User: The target is a PAS domain-containing protein from Alphaproteobacteria, possibly just one domain of it: MPVPYSKLLRHILLVDVAEGQHKLRVRLMGTRLVNCFDRDLTGQILQNTGSDPLGSVLAGYCRSALQERHPVAFGPMQCHMQDNDVLIHETLALPLSADMMRINMILMGISSQPRSAIGPLAG
The starting binder is a nanobody: QVQLQESGGGLVQAGGSLRLSCAASGILMRKNPVAWYRQTPGKQRERIAIIIGKGFQEYVDSVKGRFTISRDDAKNTMYLQMNSLIPEDTAVYYCNLTRVLKGGSDNFWGRGTQVTVSS

Folding the sequences together gives this model.
Amino acid sequence: MPVPYSKLLRHILLVDVAEGQHKLRVRLMGTRLVNCFDRDLTGQILQNTGSDPLGSVLAGYCRSALQERHPVAFGPMQCHMQDNDVLIHETLALPLSADMMRINMILMGISSQPRSAIGPLAG
Amino acid sequence: QVQLQESGGGLVQAGGSLRLSCAASGILMRKNPVAWYRQTPGKQRERIAIIIGKGFQEYVDSVKGRFTISRDDAKNTMYLQMNSLIPEDTAVYYCNLTRVLKGGSDNFWGRGTQVTVSS
């Protein structure tokens, strides 16, 4: 089932993992995510602690995937918007390894949909 | 000058509810991440709820389903609705706003408001 590459990228966050230092650099941040967070973190380092709350949240997801060494899911979480709509947030973080030994990238799919679009009890 | 002021804390019986408010001046909450933290004596301050961007919200597990963070952009005010309170929720609650800059960020804090949950 073909999907245009550009449409898939809108929901994706790619993070490079530096060897031995656990440095997390955003390689690509999809445009849907930029709009959702009102921030484009492309090229920036995600830090576990400190000054950037969005960076801190995303770093936490990455660290979980690194520690578990298998796919990790976050959510679903309900978010209330001012227009009385309810959003469902789901995140899947996939640790990837080019050399089959060391995780060097985290691929995250982050979706946010109105509850009405998901249907009853979908999660 | 940026100021954050919390209100709504107090003493409440277990099972009860409180609503905390945090009014901001000198900076817009809709443009910046806003969060509630809490601190008990002898422990580090813990972020318990946050709003990022257009409405992305995250909670620590211990408050999910009981606490709701919200933001009223017209009043430049953030709220924390706390339901089904338990004695372990007793803490000083702090309002936080983070202004993200190139190369860093500014963090602004309120003075804190005490919440005490009696058994």
Where do they meet?

Reply: The site spans the target's helices around Phe37 and Val57, loops carrying Asp38, Arg39 and Asp52, and strands bearing Met77 and His89. The nanobody reaches it with all three CDR loops. Numbering runs sequentially along each chain, without an antibody scheme. All structures and outcomes here are computed, and none has been tested experimentally.

User: With the starting design as the baseline, what does G55K do?

Reply: It is predicted to be deleterious. Gly55, in the binder's CDR2, only grazes target Cys79, and with lysine there the mutant has no reliable placement. A long, charged side chain may be hard to fit beside the target's strands.

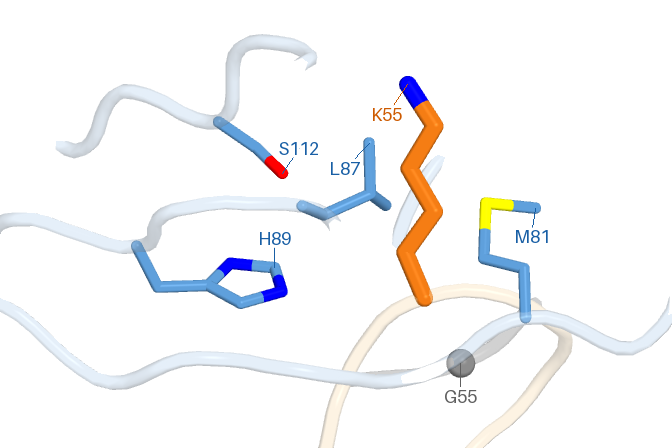
G55K overlaid on the baseline pose near target Met81, Leu87 and His89, with the old side chain gray, the new one orange and target residues blue. Here and below, any dashes link polar atoms that lie close in one sampled model; some don't hold up in repeat predictions, and the text doesn't count them.

User: And S105G, in CDR3?

Reply: The prediction is deleterious. Binder Ser105 rests against target Ser51 and hydrogen-bonds to its backbone. Glycine removes the side chain and adds flexibility, either of which could explain why no dependable pose emerges.

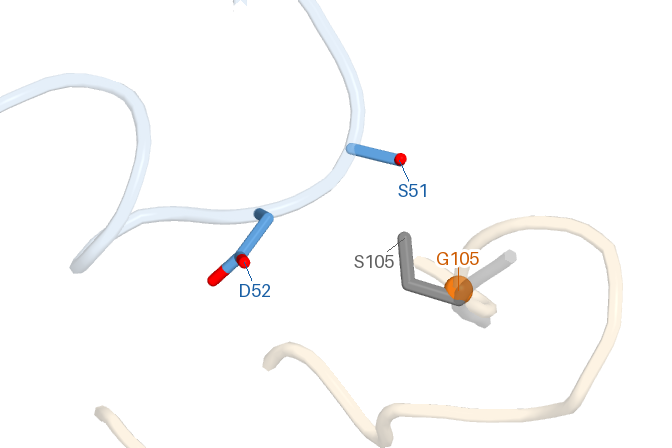
S105G overlaid on the baseline pose beside target Ser51 and Asp52.

User: How does G53A fare?

Reply: This replacement is predicted to be strongly deleterious. Gly53 in CDR2 lightly brushes target Cys36, Phe37 and Asp38, and the alanine mutant cannot be docked with confidence. Perhaps there is no room for a methyl group, or the loop needs a backbone shape that favors glycine.

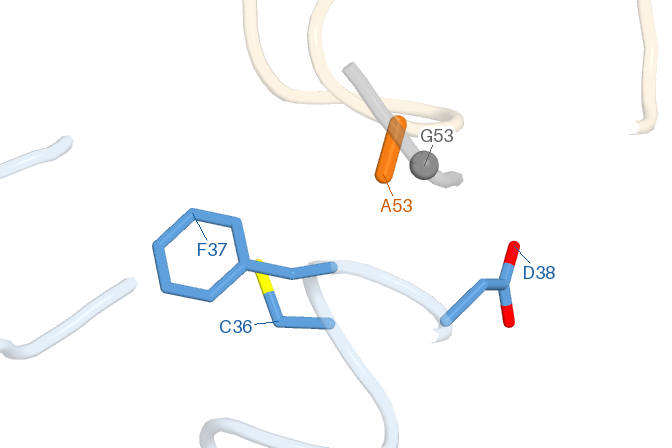
G53A overlaid on the baseline pose near target Cys36, Phe37 and Asp38.

User: What about F56L together with S105T?

Reply: The pair is predicted to be strongly deleterious. In the baseline, binder Phe56 lies against target Phe37 and Met77, while binder Ser105 holds target Ser51. Leucine gives up the flat aromatic ring and threonine adds a branch, but the mutant's pose is too uncertain to show which matters.

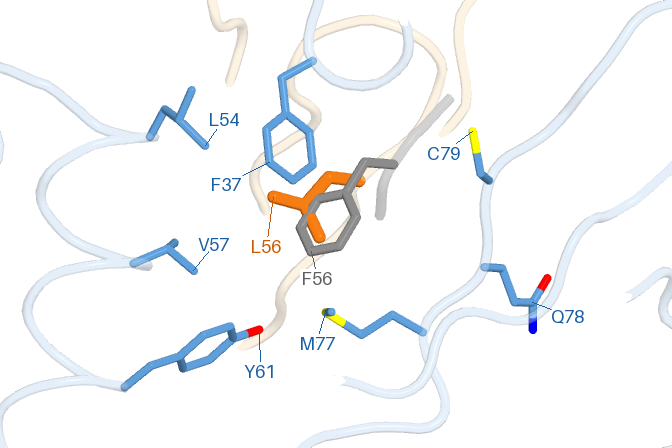
F56L among target residues including Phe37, Val57, Tyr61 and Met77.

User: What happens with P33L?

Reply: A deleterious effect is predicted. Pro33 in CDR1 sits against target Pro53, and the leucine mutant finds no convincing pose. A larger hydrophobic group may suit this spot poorly, since the target's charged Arg39 and Asp52 are nearby.

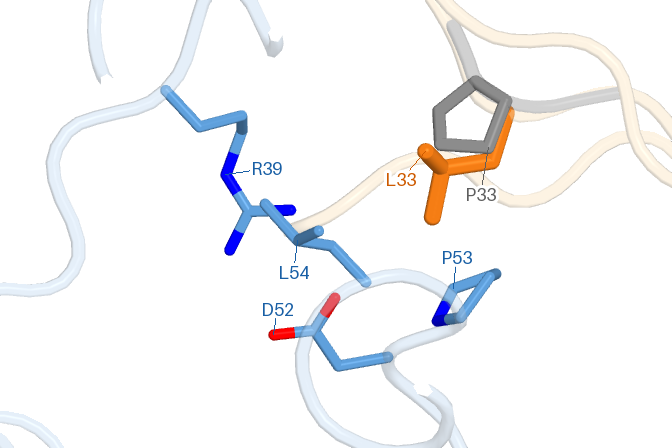
P33L overlaid on the baseline pose near target Arg39, Asp52 and Pro53.

User: And E58D with G104Y?

Reply: Together they are predicted to be beneficial, and this mutant becomes the baseline. Binder Glu58 touches and hydrogen-bonds to target Tyr61; the shorter aspartate does the same and also meets target Val57. Binder Gly104 skims target Ser51, whereas Tyr104 makes no lasting contact.

Nearby, binder Phe56 gains contact with target Tyr61, binder Gln57 a backbone hydrogen bond to target His89, and binder Tyr59 contact with target Met77. The shorter acid may let CDR2 settle closer, though neither replacement can be credited separately.

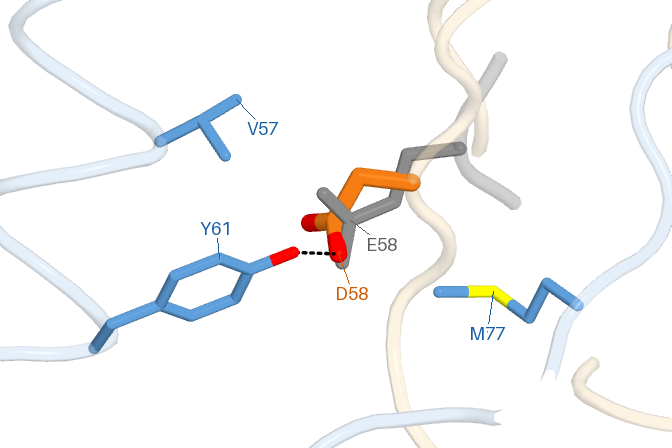
E58D beside target Val57, Tyr61 and Met77.

User: What does G55W plus F56S give?

Reply: A strongly deleterious prediction, with no trustworthy pose. Binder Gly55 lies just within reach of target Cys79 and Met81, and binder Phe56 nestles against target Phe37, Tyr61 and His89. Tryptophan could crowd the first position, while serine probably leaves a hole at the second.

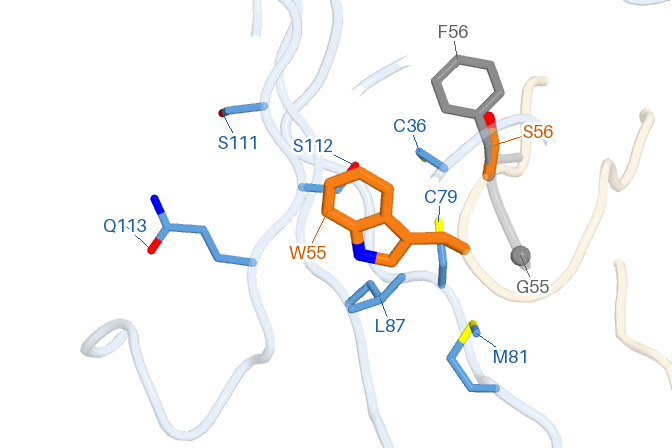
G55W and F56S overlaid on the baseline pose near target Cys36, Cys79, Met81 and Leu87.

User: How about P33D?

Reply: It is predicted to be beneficial and joins the baseline. The binder trades proline's contact with target Pro53 for a salt bridge to target Arg39, and binder Val100 gains contact with target Asp52. The bridge appears to outweigh the cost of placing an acid near that same Asp52, an exchange leucine could not offer.

The mutant also loses the hydrogen bonds from binder Gln57 and Ser105 to target His89 and Ser51, respectively, and binder Asp73 leaves target Gln82.

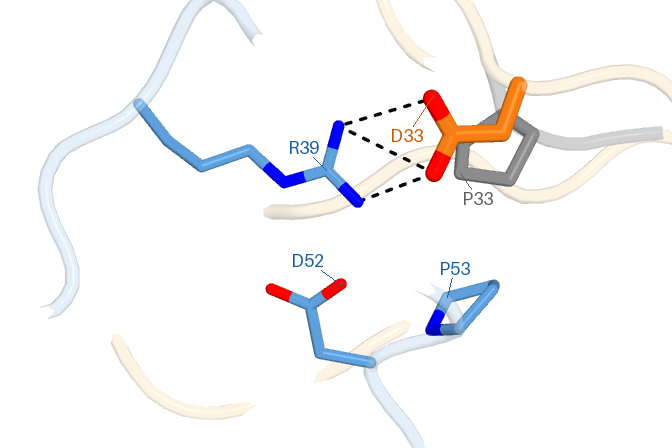
P33D with target Arg39, Asp52 and Pro53.

User: What about G103L and S105R in CDR3?

Reply: This mutant is predicted to be strongly deleterious. Binder Gly103 has only a faint contact with target Gly50, and leucine makes no stable one. Binder Arg105 still touches target Ser51 and forms a salt bridge with target Asp52, but loses serine's hydrogen bonds to target Gly50 and approaches the like-charged target Arg39. Binder Val100 also parts from Asp52. The new bridge seems poor compensation, although the leucine may share the blame.

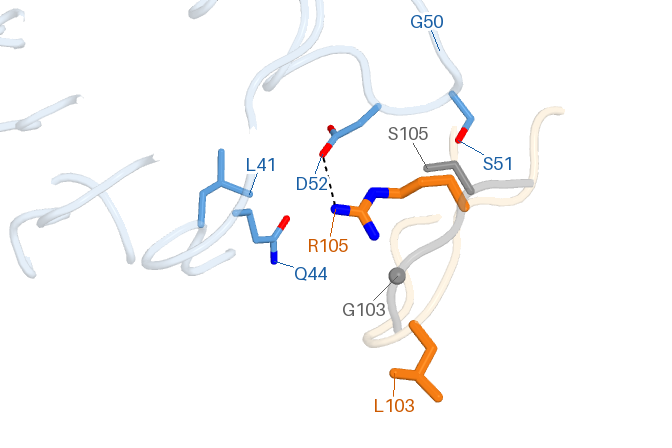
G103L and S105R near target Gln44, Gly50, Ser51 and Asp52.

User: And G53E combined with F56L?

Reply: Their predicted effect is strongly deleterious, and the binder's position becomes uncertain. Binder Gly53 skirts the target from Cys36 to Arg39, so glutamate would bring bulk and charge close to target Asp38, where even alanine fares badly. Leucine meanwhile removes the binder's ring from target Phe37, Tyr61 and Ile110. Either could be responsible.

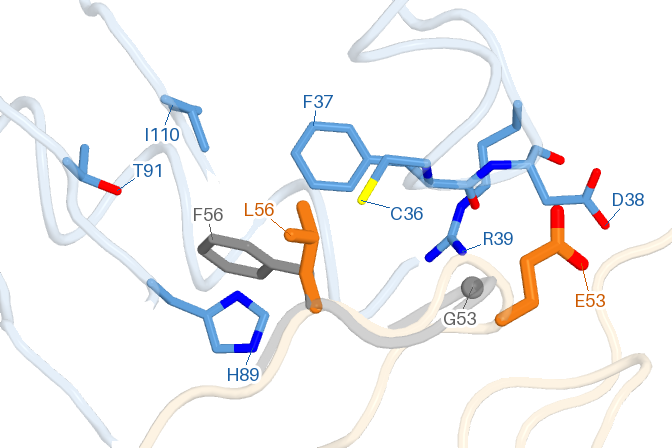
G53E and F56L overlaid on the baseline pose near target Phe37, Asp38, Arg39 and Ile110.

User: How do D58T and T98V do together?

Reply: They are predicted to be deleterious. Like aspartate, binder Thr58 hydrogen-bonds to target Tyr61 and touches target Val57, but its other close contact shifts from Tyr61 to target Met77. In CDR3, Val98 meets target Pro53 just as threonine does. Such small changes do not clearly explain the decline.

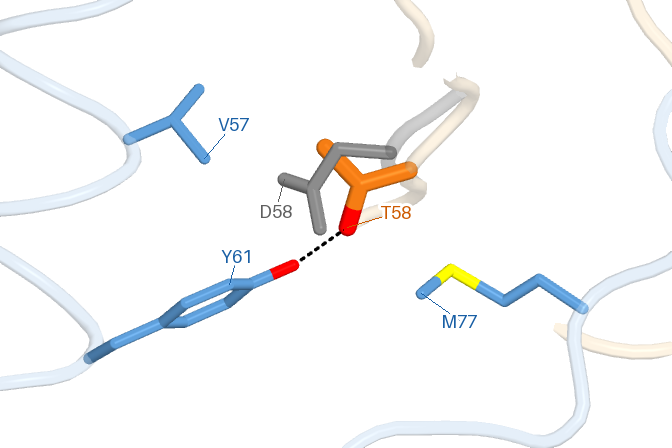
D58T beside target Val57, Tyr61 and Met77.

User: What does Q57A do?

Reply: It is predicted to be strongly beneficial and is carried into the baseline. Glutamine and alanine at this CDR2 position both touch target Cys79, so the visible gains lie elsewhere. Binder Ile51 now reaches Cys79 too, binder Tyr59 hydrogen-bonds to the backbone of target Gln78, and framework Thr68 meets target His80. Trimming the long polar side chain plausibly lets the nanobody lie closer along this strand.

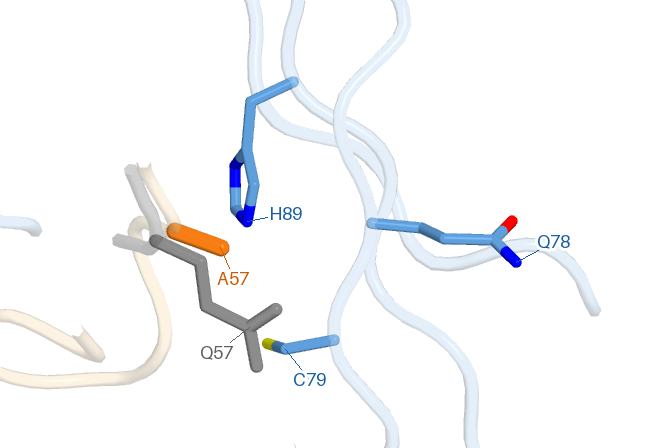
Q57A with target Gln78, Cys79 and His89.

User: And T98I?

Reply: This one is predicted to be neutral, so the binder keeps Thr98. Both side chains rest on target Pro53, suggesting that the hydroxyl is dispensable. Added contacts from binder Asp33 to Pro53 and from binder Ile51 to target Met81 bring no clear advantage.

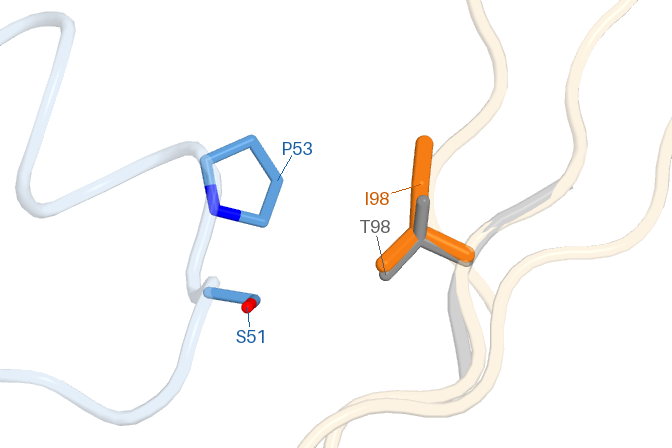
T98I near target Ser51 and Pro53.

User: What about K54D?

Reply: The charge reversal is predicted to be strongly deleterious. Lys54 in CDR2 lies against target Asp38 in a salt bridge, hydrogen-bonds to the backbone of target Asn35 and pairs its own backbone with target Cys36. Aspartate loses all this and merely brushes target His80, probably because Asp38 repels it.

Binder Ile52, Gly55 and Thr68 also let go of target Phe37, His89 and His80, respectively. New contacts from binder Asp33 and Ser105 to target Pro53 and Ser51 do not make up for that.

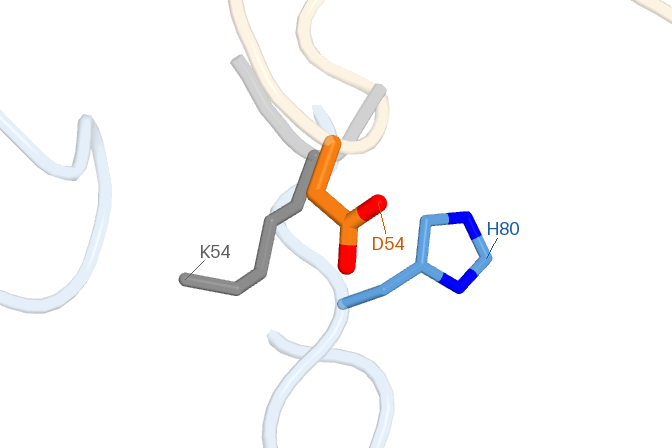
K54D near target His80, with the baseline binder overlaid on the mutant's pose.

User: How does G55S fare?

Reply: It is predicted to be deleterious. Serine keeps the backbone hydrogen bond that binder Gly55 makes to target His89, and binder Asp72 gains contact with target Gln82, so the contacts leave the result unexplained. Since lysine also fares worse, the loop may depend on glycine's conformational freedom.

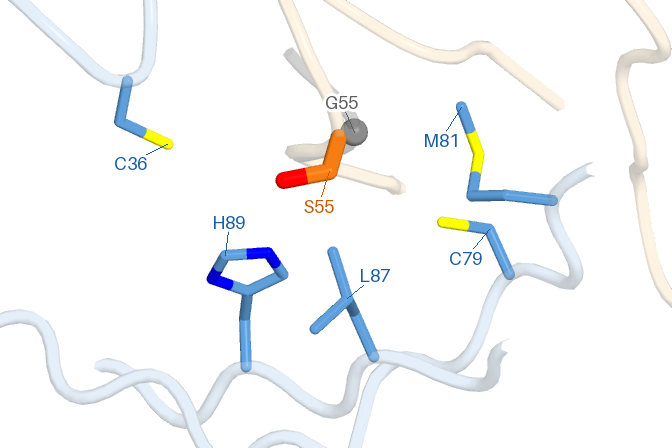
G55S among target Cys36, Cys79, Met81, Leu87 and His89.

User: And D58A with S105R?

Reply: The combination is predicted to be deleterious. Binder Ala58 still touches target Val57 but loses aspartate's hold on target Tyr61. Binder Arg105 hydrogen-bonds to target Ser51 and forms a salt bridge with target Asp52, again giving up the bonds to target Gly50. Binder Ile52 and Val100 also lose Val57 and Asp52, respectively. With losses in both loops, the cause cannot be assigned to one replacement.

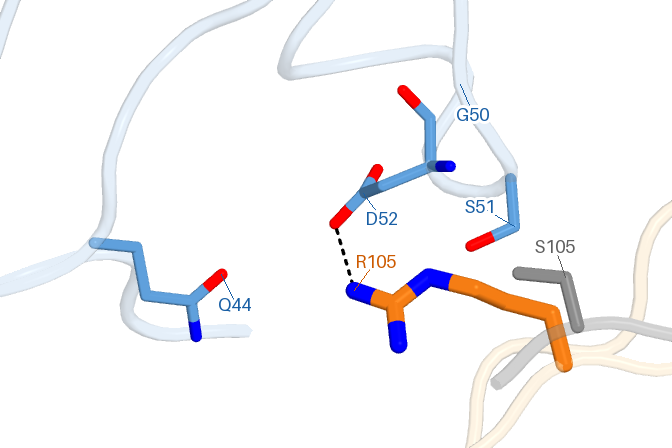
S105R with target Gln44, Gly50, Ser51 and Asp52.

User: What does S105A do?

Reply: The prediction is neutral, and Ser105 stays. Alanine drops serine's additional hydrogen bond to target Gly50, but keeps the backbone pairing with it and the contact with target Ser51. Binder Ile51 also gains target Met81. Given glycine's poorer result on the starting design, a small side chain seems to matter more than the hydroxyl.

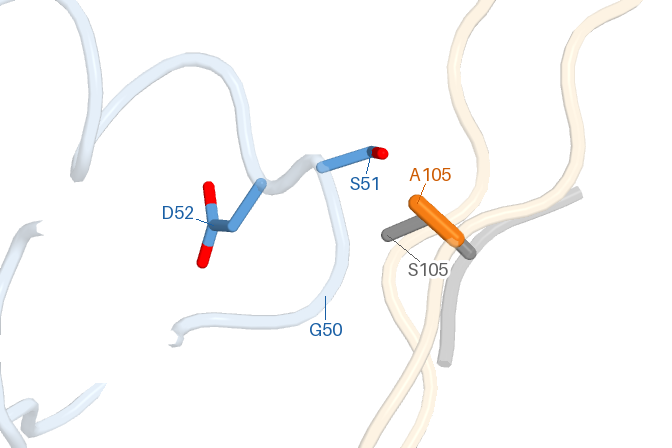
S105A beside target Gly50, Ser51 and Asp52.

User: Which design comes out best overall?

Reply: The one carrying P33D, Q57A, E58D and G104Y, which is predicted to be far better than the start and has a confidently modelled interface: QVQLQESGGGLVQAGGSLRLSCAASGILMRKNDVAWYRQTPGKQRERIAIIIGKGFADYVDSVKGRFTISRDDAKNTMYLQMNSLIPEDTAVYYCNLTRVLKGYSDNFWGRGTQVTVSS

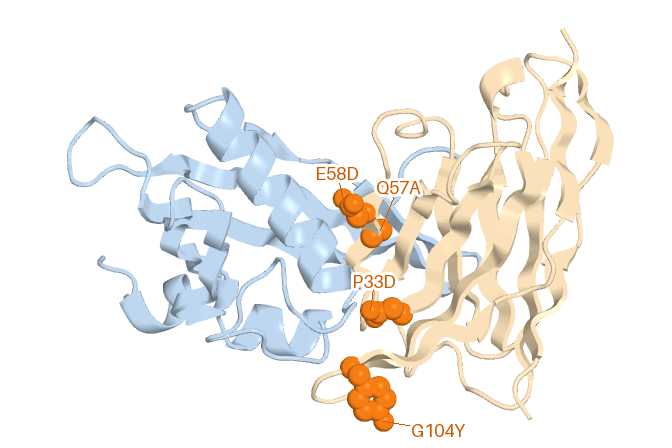
The final complex, with the target pale blue, the binder pale orange and side chains that differ from the start as orange spheres.

User: So what does this target want from a binder?

Reply: The predictions favor an interface centered on CDR2. Binder Lys54 supplies a positive charge for target Asp38, and binder Ile52 and Phe56 cover the hydrophobic patch around target Phe37, though the ring is only ever replaced alongside another change. Glycine is preferred at binder positions 53 and 55. Alanine at 57 seems to leave room for the target's strand, where framework Ile69 and Arg71 pair their backbones with target His80. Aspartate at 58 suits target Tyr61, with the caveat that it arrives together with Tyr104.

In the other loops, the predictions favor aspartate at binder position 33 for target Arg39, threonine or isoleucine at 98 against target Pro53, and serine or alanine at 105 beside target Gly50 and Ser51. They argue against an acid at 54, added side chains at 53 or 55, leucine at 33 and glycine at 105. On evidence from paired replacements only, they also discourage shrinking binder Phe56 or putting arginine at 105, despite its salt bridge.